Interviewer: The target is argininosuccinate lyase from Tsuneonella, with this sequence: MRAKLACAPLALALITTPAMAEDWDFVLTNDTGKTVTQVELTPTGQAKWAAQRTEEGVPSEVKNGNDWTVHFDKAEGTCDYDVRLTFADKSTAVWTGLNVCDNAFAEFSYRNGNPVIVVDDD

The starting minibinder has this sequence: EVTYDVVVRARDAAGNTRTRRLTITSDSGEVELSPAAVLAAVGRRPEDRSDPYRVYAAFRAPGGPQRVYPRTPDGDPFRARPDADPRR

Backbone model:
Amino acid sequence: MRAKLACAPLALALITTPAMAEDWDFVLTNDTGKTVTQVELTPTGQAKWAAQRTEEGVPSEVKNGNDWTVHFDKAEGTCDYDVRLTFADKSTAVWTGLNVCDNAFAEFSYRNGNPVIVVDDD
Amino acid sequence: EVTYDVVVRARDAAGNTRTRRLTITSDSGEVELSPAAVLAAVGRRPEDRSDPYRVYAAFRAPGGPQRVYPRTPDGDPFRARPDADPRR
């Protein structure tokens, strides 16, 4: 009689901490000179780009000089985000260091060819 | 009782903006702001003519989500609740 060696599967208990996400909004004003067709966000330094959530009745694009409410799933305890814009000409650009916890309005532009975000006035 | 940090803004057709930060304390935790109250807070008055303002209100309760209108149609009040349905 062979003794059965039960190879218990190594249960790597993947302790996935629940990803706590919060519904979060800010207003993006497009002052880039191009039409924005997509907005993606990542926590600063993580390169985990996720598209904003599309809401019913929200336009599919933001022309220069216009704005739009960006709605996204914000990670709990994370305030600093990088924003990647895709333009109608298919190019992309990244704006860094938006604090979405302190600011509800953000104007995206260039100054001397450099990405610049202008946030809420006090 | 809930105290909200509120940012209100009005934008005219030419793109000029006025922004004001407020605090609003509500015993029930519910707040409603009319578009007219937003305009008054930023020192603007609506005209009866063809130069309307677009109005915005952002609410943040302590530890809560930040919600920004204009997802509410013009004319409707902006609303905040401590346990707001995310679809608002």
């Amino acid at each position: 009689m062979r003794a059965k060696l039960a190879c218990a599967p190594l249960a790597l208990a993947l302790i996935t901490t629940p990803a706590m996400a919060e519904d979060w909004d800010f207003v993006l004003t497009n002052d880039t000179g191009k039409t924005v067709t997509q907005v993606e966000l990542t926590p600063t330094g993580q390169a985990k780009w996720a598209a904003q959530r599309t809401e019913e009745g929200v336009p599919s694009e933001v022309k220069n000089g216009n704005d739009w409410t960006v709605h996204f799933d914000k990670a709990e305890g994370t305030c600093d985000y990088d924003v990647r814009l895709t333009f109608a000409d298919k190019s992309t650009a990244v704006w860094t260091g938006l604090n979405v916890c302190d600011n509800a309005f953000a104007e995206f532009s260039y100054r001397n060819g450099n990405p610049v975000i202008v946030v809420d006035d006090d | 009782e809930v105290t909200y940090d509120v940012v209100v803004r009005a934008r005219d057709a030419a793109g000029n903006t006025r922004t004001r930060r407020l605090t609003i304390t509500s015993d029930s935790g519910e707040v409603e702001l009319s578009p007219a109250a937003v305009l008054a807070a930023v020192g603007r008055r609506p005209e009866d003519r063809s130069d309307p303002y677009r109005v915005y209100a952002a609410f943040r309760a302590p530890g809560g989500p930040q919600r920004v209108y204009p997802r509410t149609p013009d004319g409707d009040p902006f609303r905040a609740r401590p346990d707001a349905d995310p679809r608002r």

All structures and outcomes here, whether gains, losses or ties, are computed rather than measured.

The first trial changes R to L at position 44 of the binder. What happens?

Designer: The calculation favors it, and it becomes the running best. Neither side chain at this loop position makes lasting contact with the target. Elsewhere, binder R9 gains a salt bridge to target D120, and binder Q66 gains a hydrogen bond to the backbone of target V100, so the benefit may be indirect.

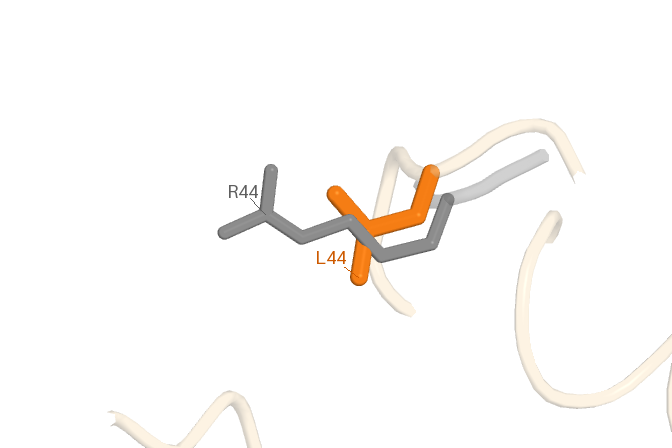
R to L at position 44, with the old side chain gray and the new one orange; target residues, blue in close-ups, are too distant to appear. These views use one predicted model apiece and draw its polar contacts as dashes; the text counts only contacts that most of the models share.

Interviewer: What about Q to F at position 66 with R to P at position 67?

Designer: That pair is strongly disfavored. In the running best, binder Q66 rests against target W24 and A104 and hydrogen-bonds to the backbone of target D25, while binder R67 forms a salt bridge with target D23. The variant has no reliable placement. Plausibly, phenylalanine cannot replace the glutamine's polar contacts, and proline removes a charge while distorting a strand.

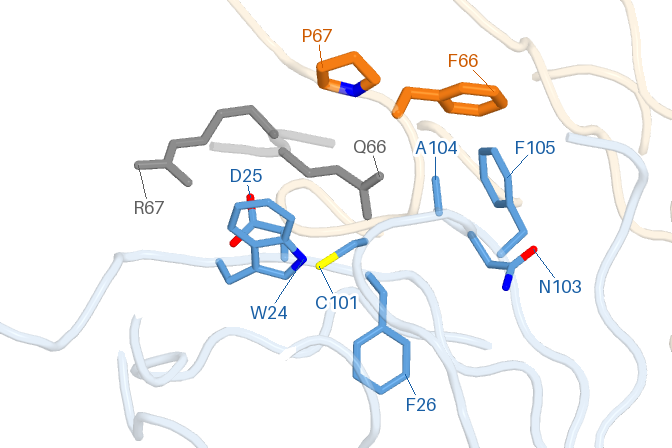
Q to F at position 66 and R to P at position 67, overlaid on the earlier pose near target W24, D25 and A104.

Interviewer: And T to V at position 19, R to S at position 21 and A to E at position 58?

Designer: The calculation strongly disfavors them. Beforehand, binder T19 hydrogen-bonds to target D120, binder R21 grazes target D102 and D122, and binder A58 just reaches target A104. The new contacts are uncertain. Removing a hydroxyl and making the binder more negative may suit this acidic surface poorly.

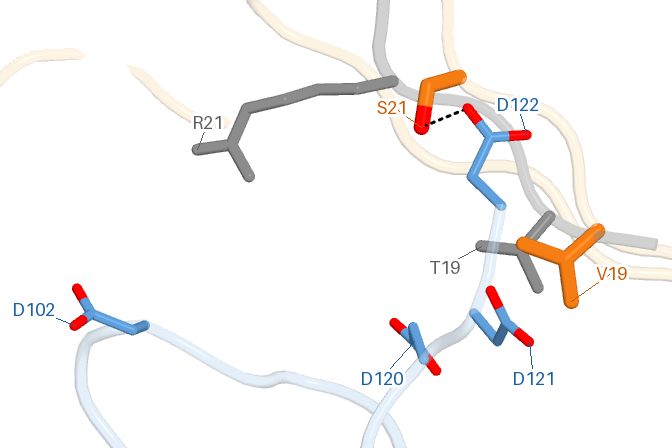
R to S at position 21 and T to V at position 19, with target D102, D120, D121 and D122.

Interviewer: How do R to K at position 11 and R to Y at position 67 fare?

Designer: They are heavily disfavored, with no dependable bound arrangement. Binder R11 normally reaches both the backbone of target G65 and the carboxylate of target D67. Lysine keeps the charge but may not span both partners, and tyrosine cannot reproduce the salt bridge from binder R67 to target D23.

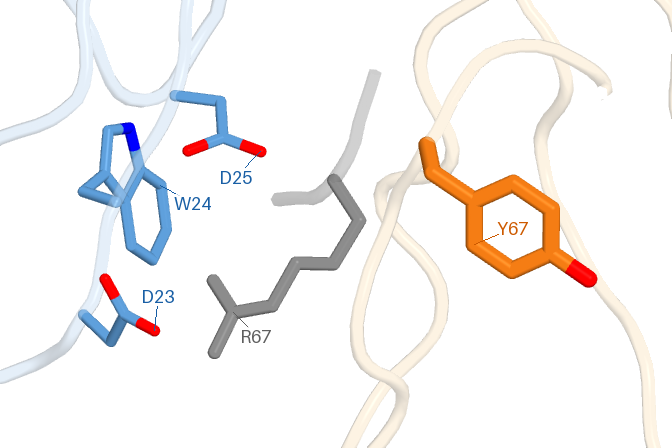
R to Y at position 67, overlaid on the earlier pose with target D23, W24 and D25.

Interviewer: What does R to K at position 54 do alone?

Designer: It is strongly disfavored by the calculation in this design. Binder R54 sits in a loop and pairs with the charge of target D67. Lysine could do likewise, yet the variant cannot be placed with confidence. The contacts do not explain so large a drop.

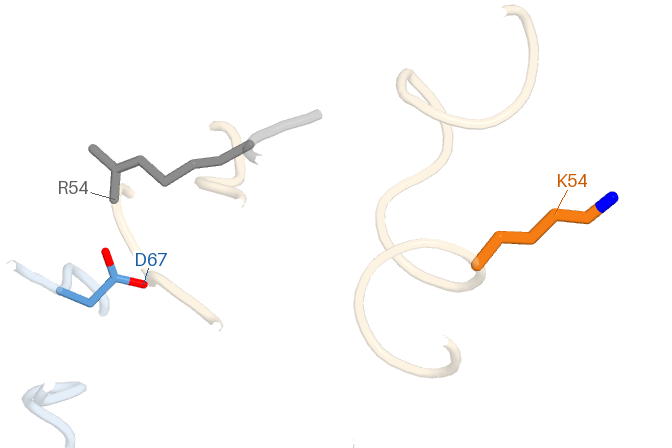
R to K at position 54, overlaid on the earlier pose beside target D67.

Interviewer: Take S to P at position 50 with P to E at position 70.

Designer: This pair is favored, and both mutations join the running best. Binder position 50, in a loop, has no stable target contact either way, and strand position 70 gives up a glancing touch on target T69. Several contacts disappear elsewhere, including the salt bridge from binder R87 to target D25. Perhaps proline suits the loop better than the strand, but the interface offers no clear reason.

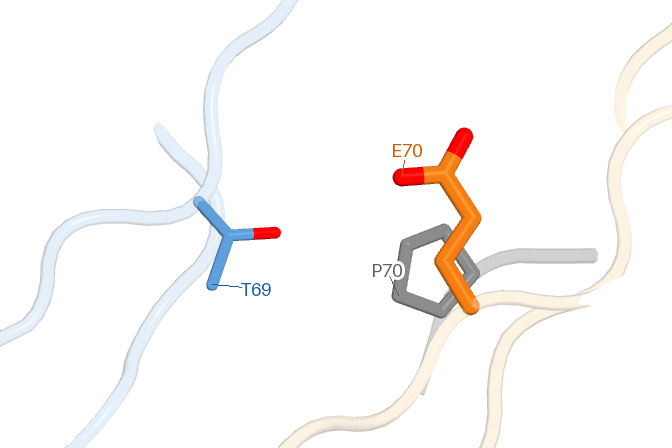
P to E at position 70, beside target T69.

Interviewer: And T to V at position 17?

Designer: The calculation is essentially indifferent, so the running best keeps T17. These similarly shaped side chains both suit a strand, and neither engages the target consistently.

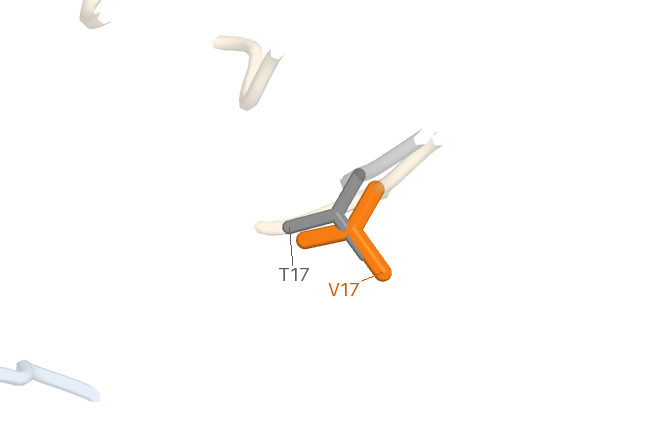
T to V at position 17, with no target residue near enough to show.

Interviewer: What comes of R to M at position 9 and Q to L at position 66?

Designer: They are disfavored. Binder M9 still lies against target F105 but lacks the salt bridge to target D120. Binder L66 retains the packing on target W24 and A104 and the main-chain pairing with target D25, but loses the side-chain hydrogen bond to that residue's backbone. Preserving the packing while shedding polar contacts appears insufficient.

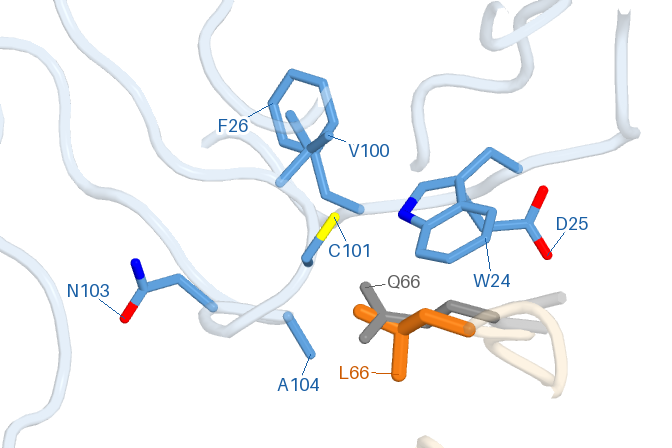
Q to L at position 66, among target residues including W24, D25 and A104.

Interviewer: How about V to D at position 31 with D to V at position 85?

Designer: The calculation disfavors the combination. Replacing binder D85, in a loop, removes a negative charge near target D23. However, the binder shifts, bringing its D83 close to target E55, and its R21 loses a hydrogen bond to the backbone of target D102. Binder position 31 has no steady partner on the target, though aspartate there might unsettle the strand.

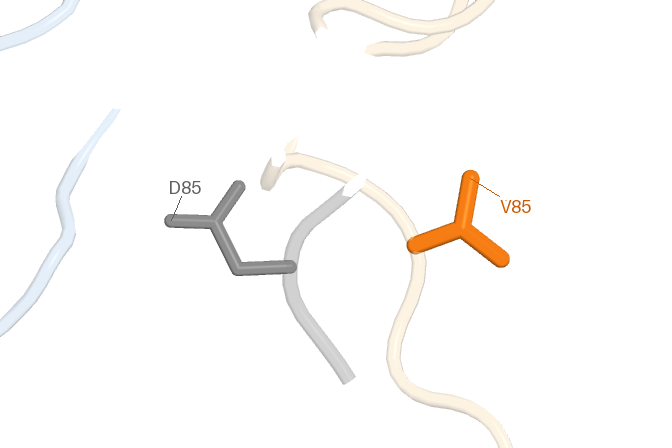
D to V at position 85, with the old binder overlaid on the new pose and no target residue in range.

Interviewer: What about P to L at position 65 and Q to V at position 66?

Designer: They are disfavored by a wide margin. Binder L65 contacts target W24 more fully than proline does, and binder V66 still meets target W24 and A104. But position 66 loses its hydrogen bonds to target D25, even the main-chain pairing, and binder R60 comes off target W24. Extra hydrophobic contact seems a poor exchange for these.

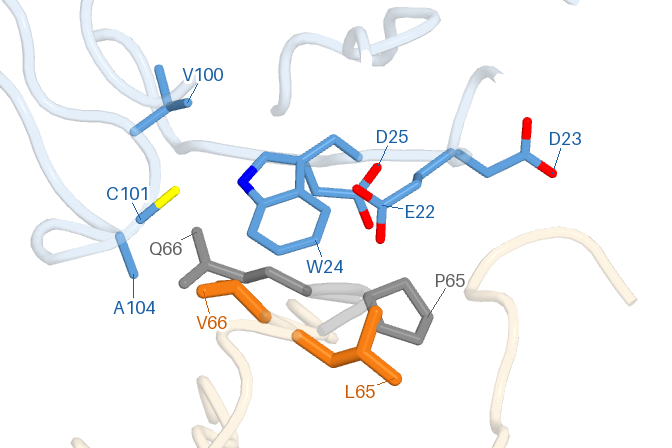
Q to V at position 66 and P to L at position 65, near target D23, W24, D25 and A104.

Interviewer: And R to N at position 60 with G to N at position 63?

Designer: The result is about neutral, and neither is kept. Binder N60 preserves the hydrogen bond to the backbone of target C101 without arginine's packing against target W24, and loop position 63 stops brushing target E22. New contacts, including those from binder R87 to target D25 and H71, may offset the losses.

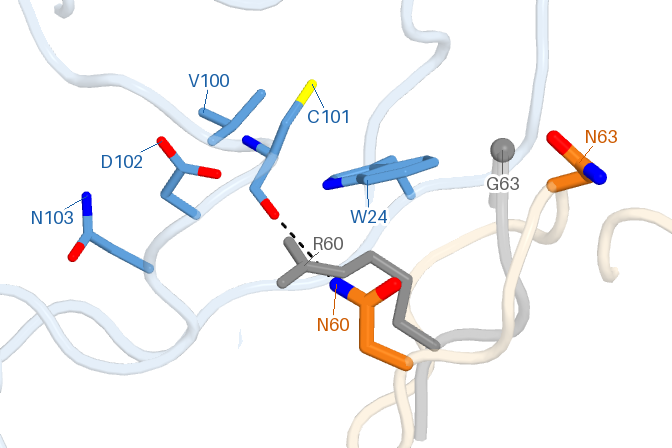
R to N at position 60 and G to N at position 63, near target W24, C101 and D102.

Interviewer: What follows from Y to R at position 56, Q to T at position 66 and V to L at position 68?

Designer: The calculation strongly disfavors the set and yields no trustworthy pose. Binder Y56 ordinarily lies against target V27, D67 and F105 and hydrogen-bonds to that aspartate, while binder Q66 and V68 both hydrogen-bond to target D25. Losing the aromatic ring and reshaping those neighbors probably disturbs the central fit, though no mutation can be singled out.

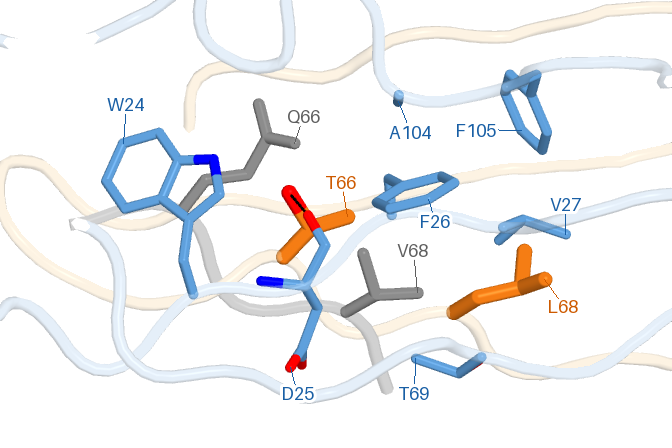
Q to T at position 66 and V to L at position 68, near target W24, D25, V27 and T69.

Interviewer: Consider Q to I at position 66 with V to N at position 68.

Designer: This is also sharply disfavored, leaving the bound geometry unresolved. Isoleucine lacks the amide that binder Q66 offers the backbone of target D25. Binder V68 nestles against target D25 and T69, and asparagine, being polar and less inclined to form strands, may support that contact poorly.

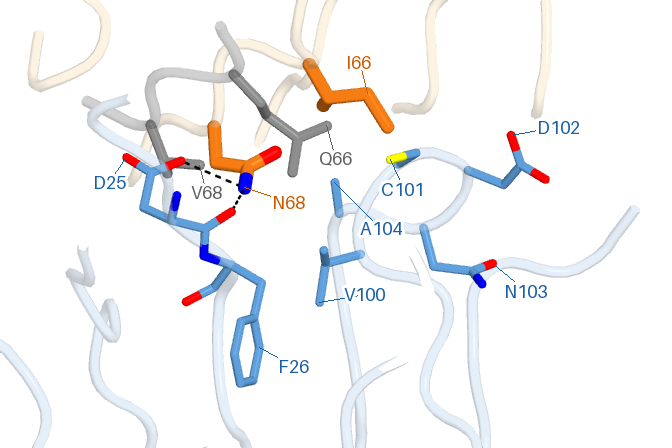
Q to I at position 66 and V to N at position 68, near target D25, F26 and A104.

Interviewer: How do R to T at position 11 and R to W at position 67 compare with the running best?

Designer: They are disfavored by the calculation. The short binder T11 loses arginine's links to target G65 and D67. Binder W67 touches and hydrogen-bonds to target D23, but the salt bridges to target D23 and D25 are gone. These acidic sites seem to prefer long, positive partners.

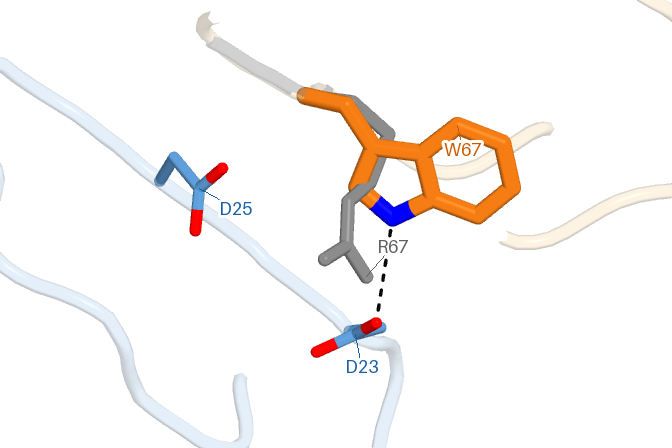
R to W at position 67, beside target D23 and D25.

Interviewer: And R to V at position 9 with P to Y at position 65?

Designer: The calculation disfavors them. Binder V9 keeps contact with target F105 but, like methionine, forfeits the salt bridge to target D120. Binder Y65 only skims target D23 and W24, much as proline does, and binder R11 loses its hydrogen bond to target G65. The polar losses may outweigh the contacts gained elsewhere.

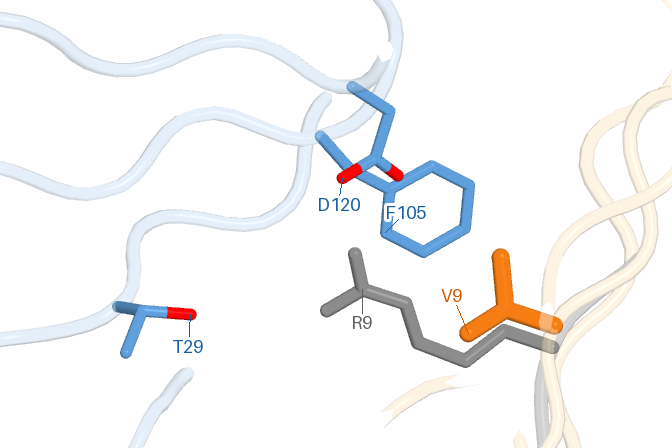
R to V at position 9, with target T29, F105 and D120.

Interviewer: What happens with R to K at position 54 and G to R at position 64?

Designer: Together they are favored, and both enter the running best. Binder K54 maintains the salt bridge to target D67, so lysine is workable here despite its earlier result. Binder R64, in a loop, only brushes target W24, where glycine brushes target E22 as well, and binder R21 and R60 lose contacts. Added positive charge might suit this acidic region, but positions 50 and 70 also differ from the earlier lysine trial, so R64 cannot take sole credit.

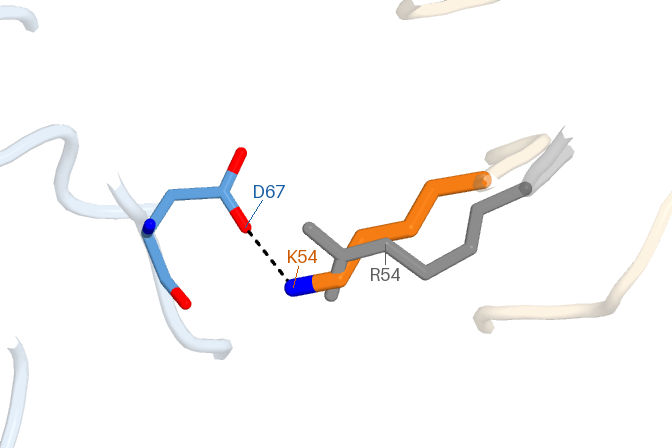
R to K at position 54, beside target D67.

Interviewer: What about N to R at position 16, R to Q at position 71 and F to L at position 78?

Designer: The calculation favors the trio, which is carried forward. None of these strand positions holds a target contact before or after. Elsewhere, binder A58 settles against target F105 and binder V68 against target V27, while binder E70 no longer sits near the like charge of target D67. Binder R9 loses its salt bridge to target D120, but the overall fit may improve indirectly.

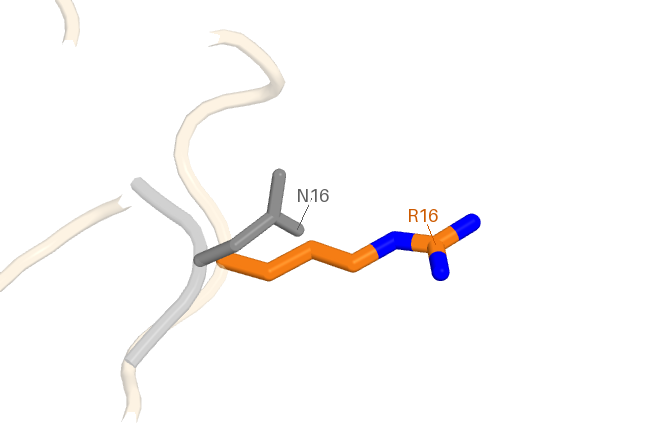
N to R at position 16, with no target residue close enough to appear.

Interviewer: Which design is best overall?

Designer: That latest one, which the calculation strongly favors over the start: EVTYDVVVRARDAAGRTRTRRLTITSDSGEVELSPAAVLAAVGLRPEDRPDPYKVYAAFRAPGRPQRVYEQTPDGDPLRARPDADPRR

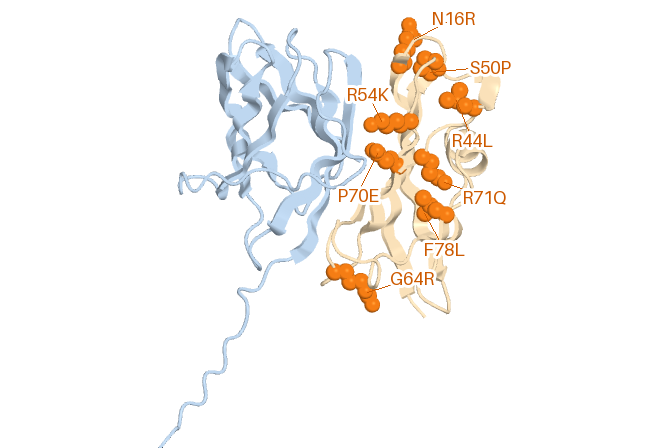
The final complex, with the target pale blue, the binder pale orange and side chains that differ from the start as orange spheres.

Interviewer: What does this target want from a binder?

Designer: The predictions favor nonpolar packing surrounded by hydrogen bonds and positive charge. Binder V7, R9, A58 and the aromatic Y56 cover target F105, while binder Y56 and the compact V68 cover target V27. Binder Q66 and V68 hydrogen-bond through their backbones to target D25. Glutamine seems apt at 66 because it combines packing on target W24 with side-chain hydrogen bonds. Every variant replacing it is disfavored, although each carries other mutations.

Around that center, the predictions favor arginine at binder positions 9 and 11, facing target D67 in the final design, and at binder position 67, facing target D23 and D25. Binder position 54 takes arginine or lysine, depending on context. They argue against trading these polar contacts for hydrophobic bulk or adding negative charge near the target's carboxylates, and they leave room for gains at positions outside the interface.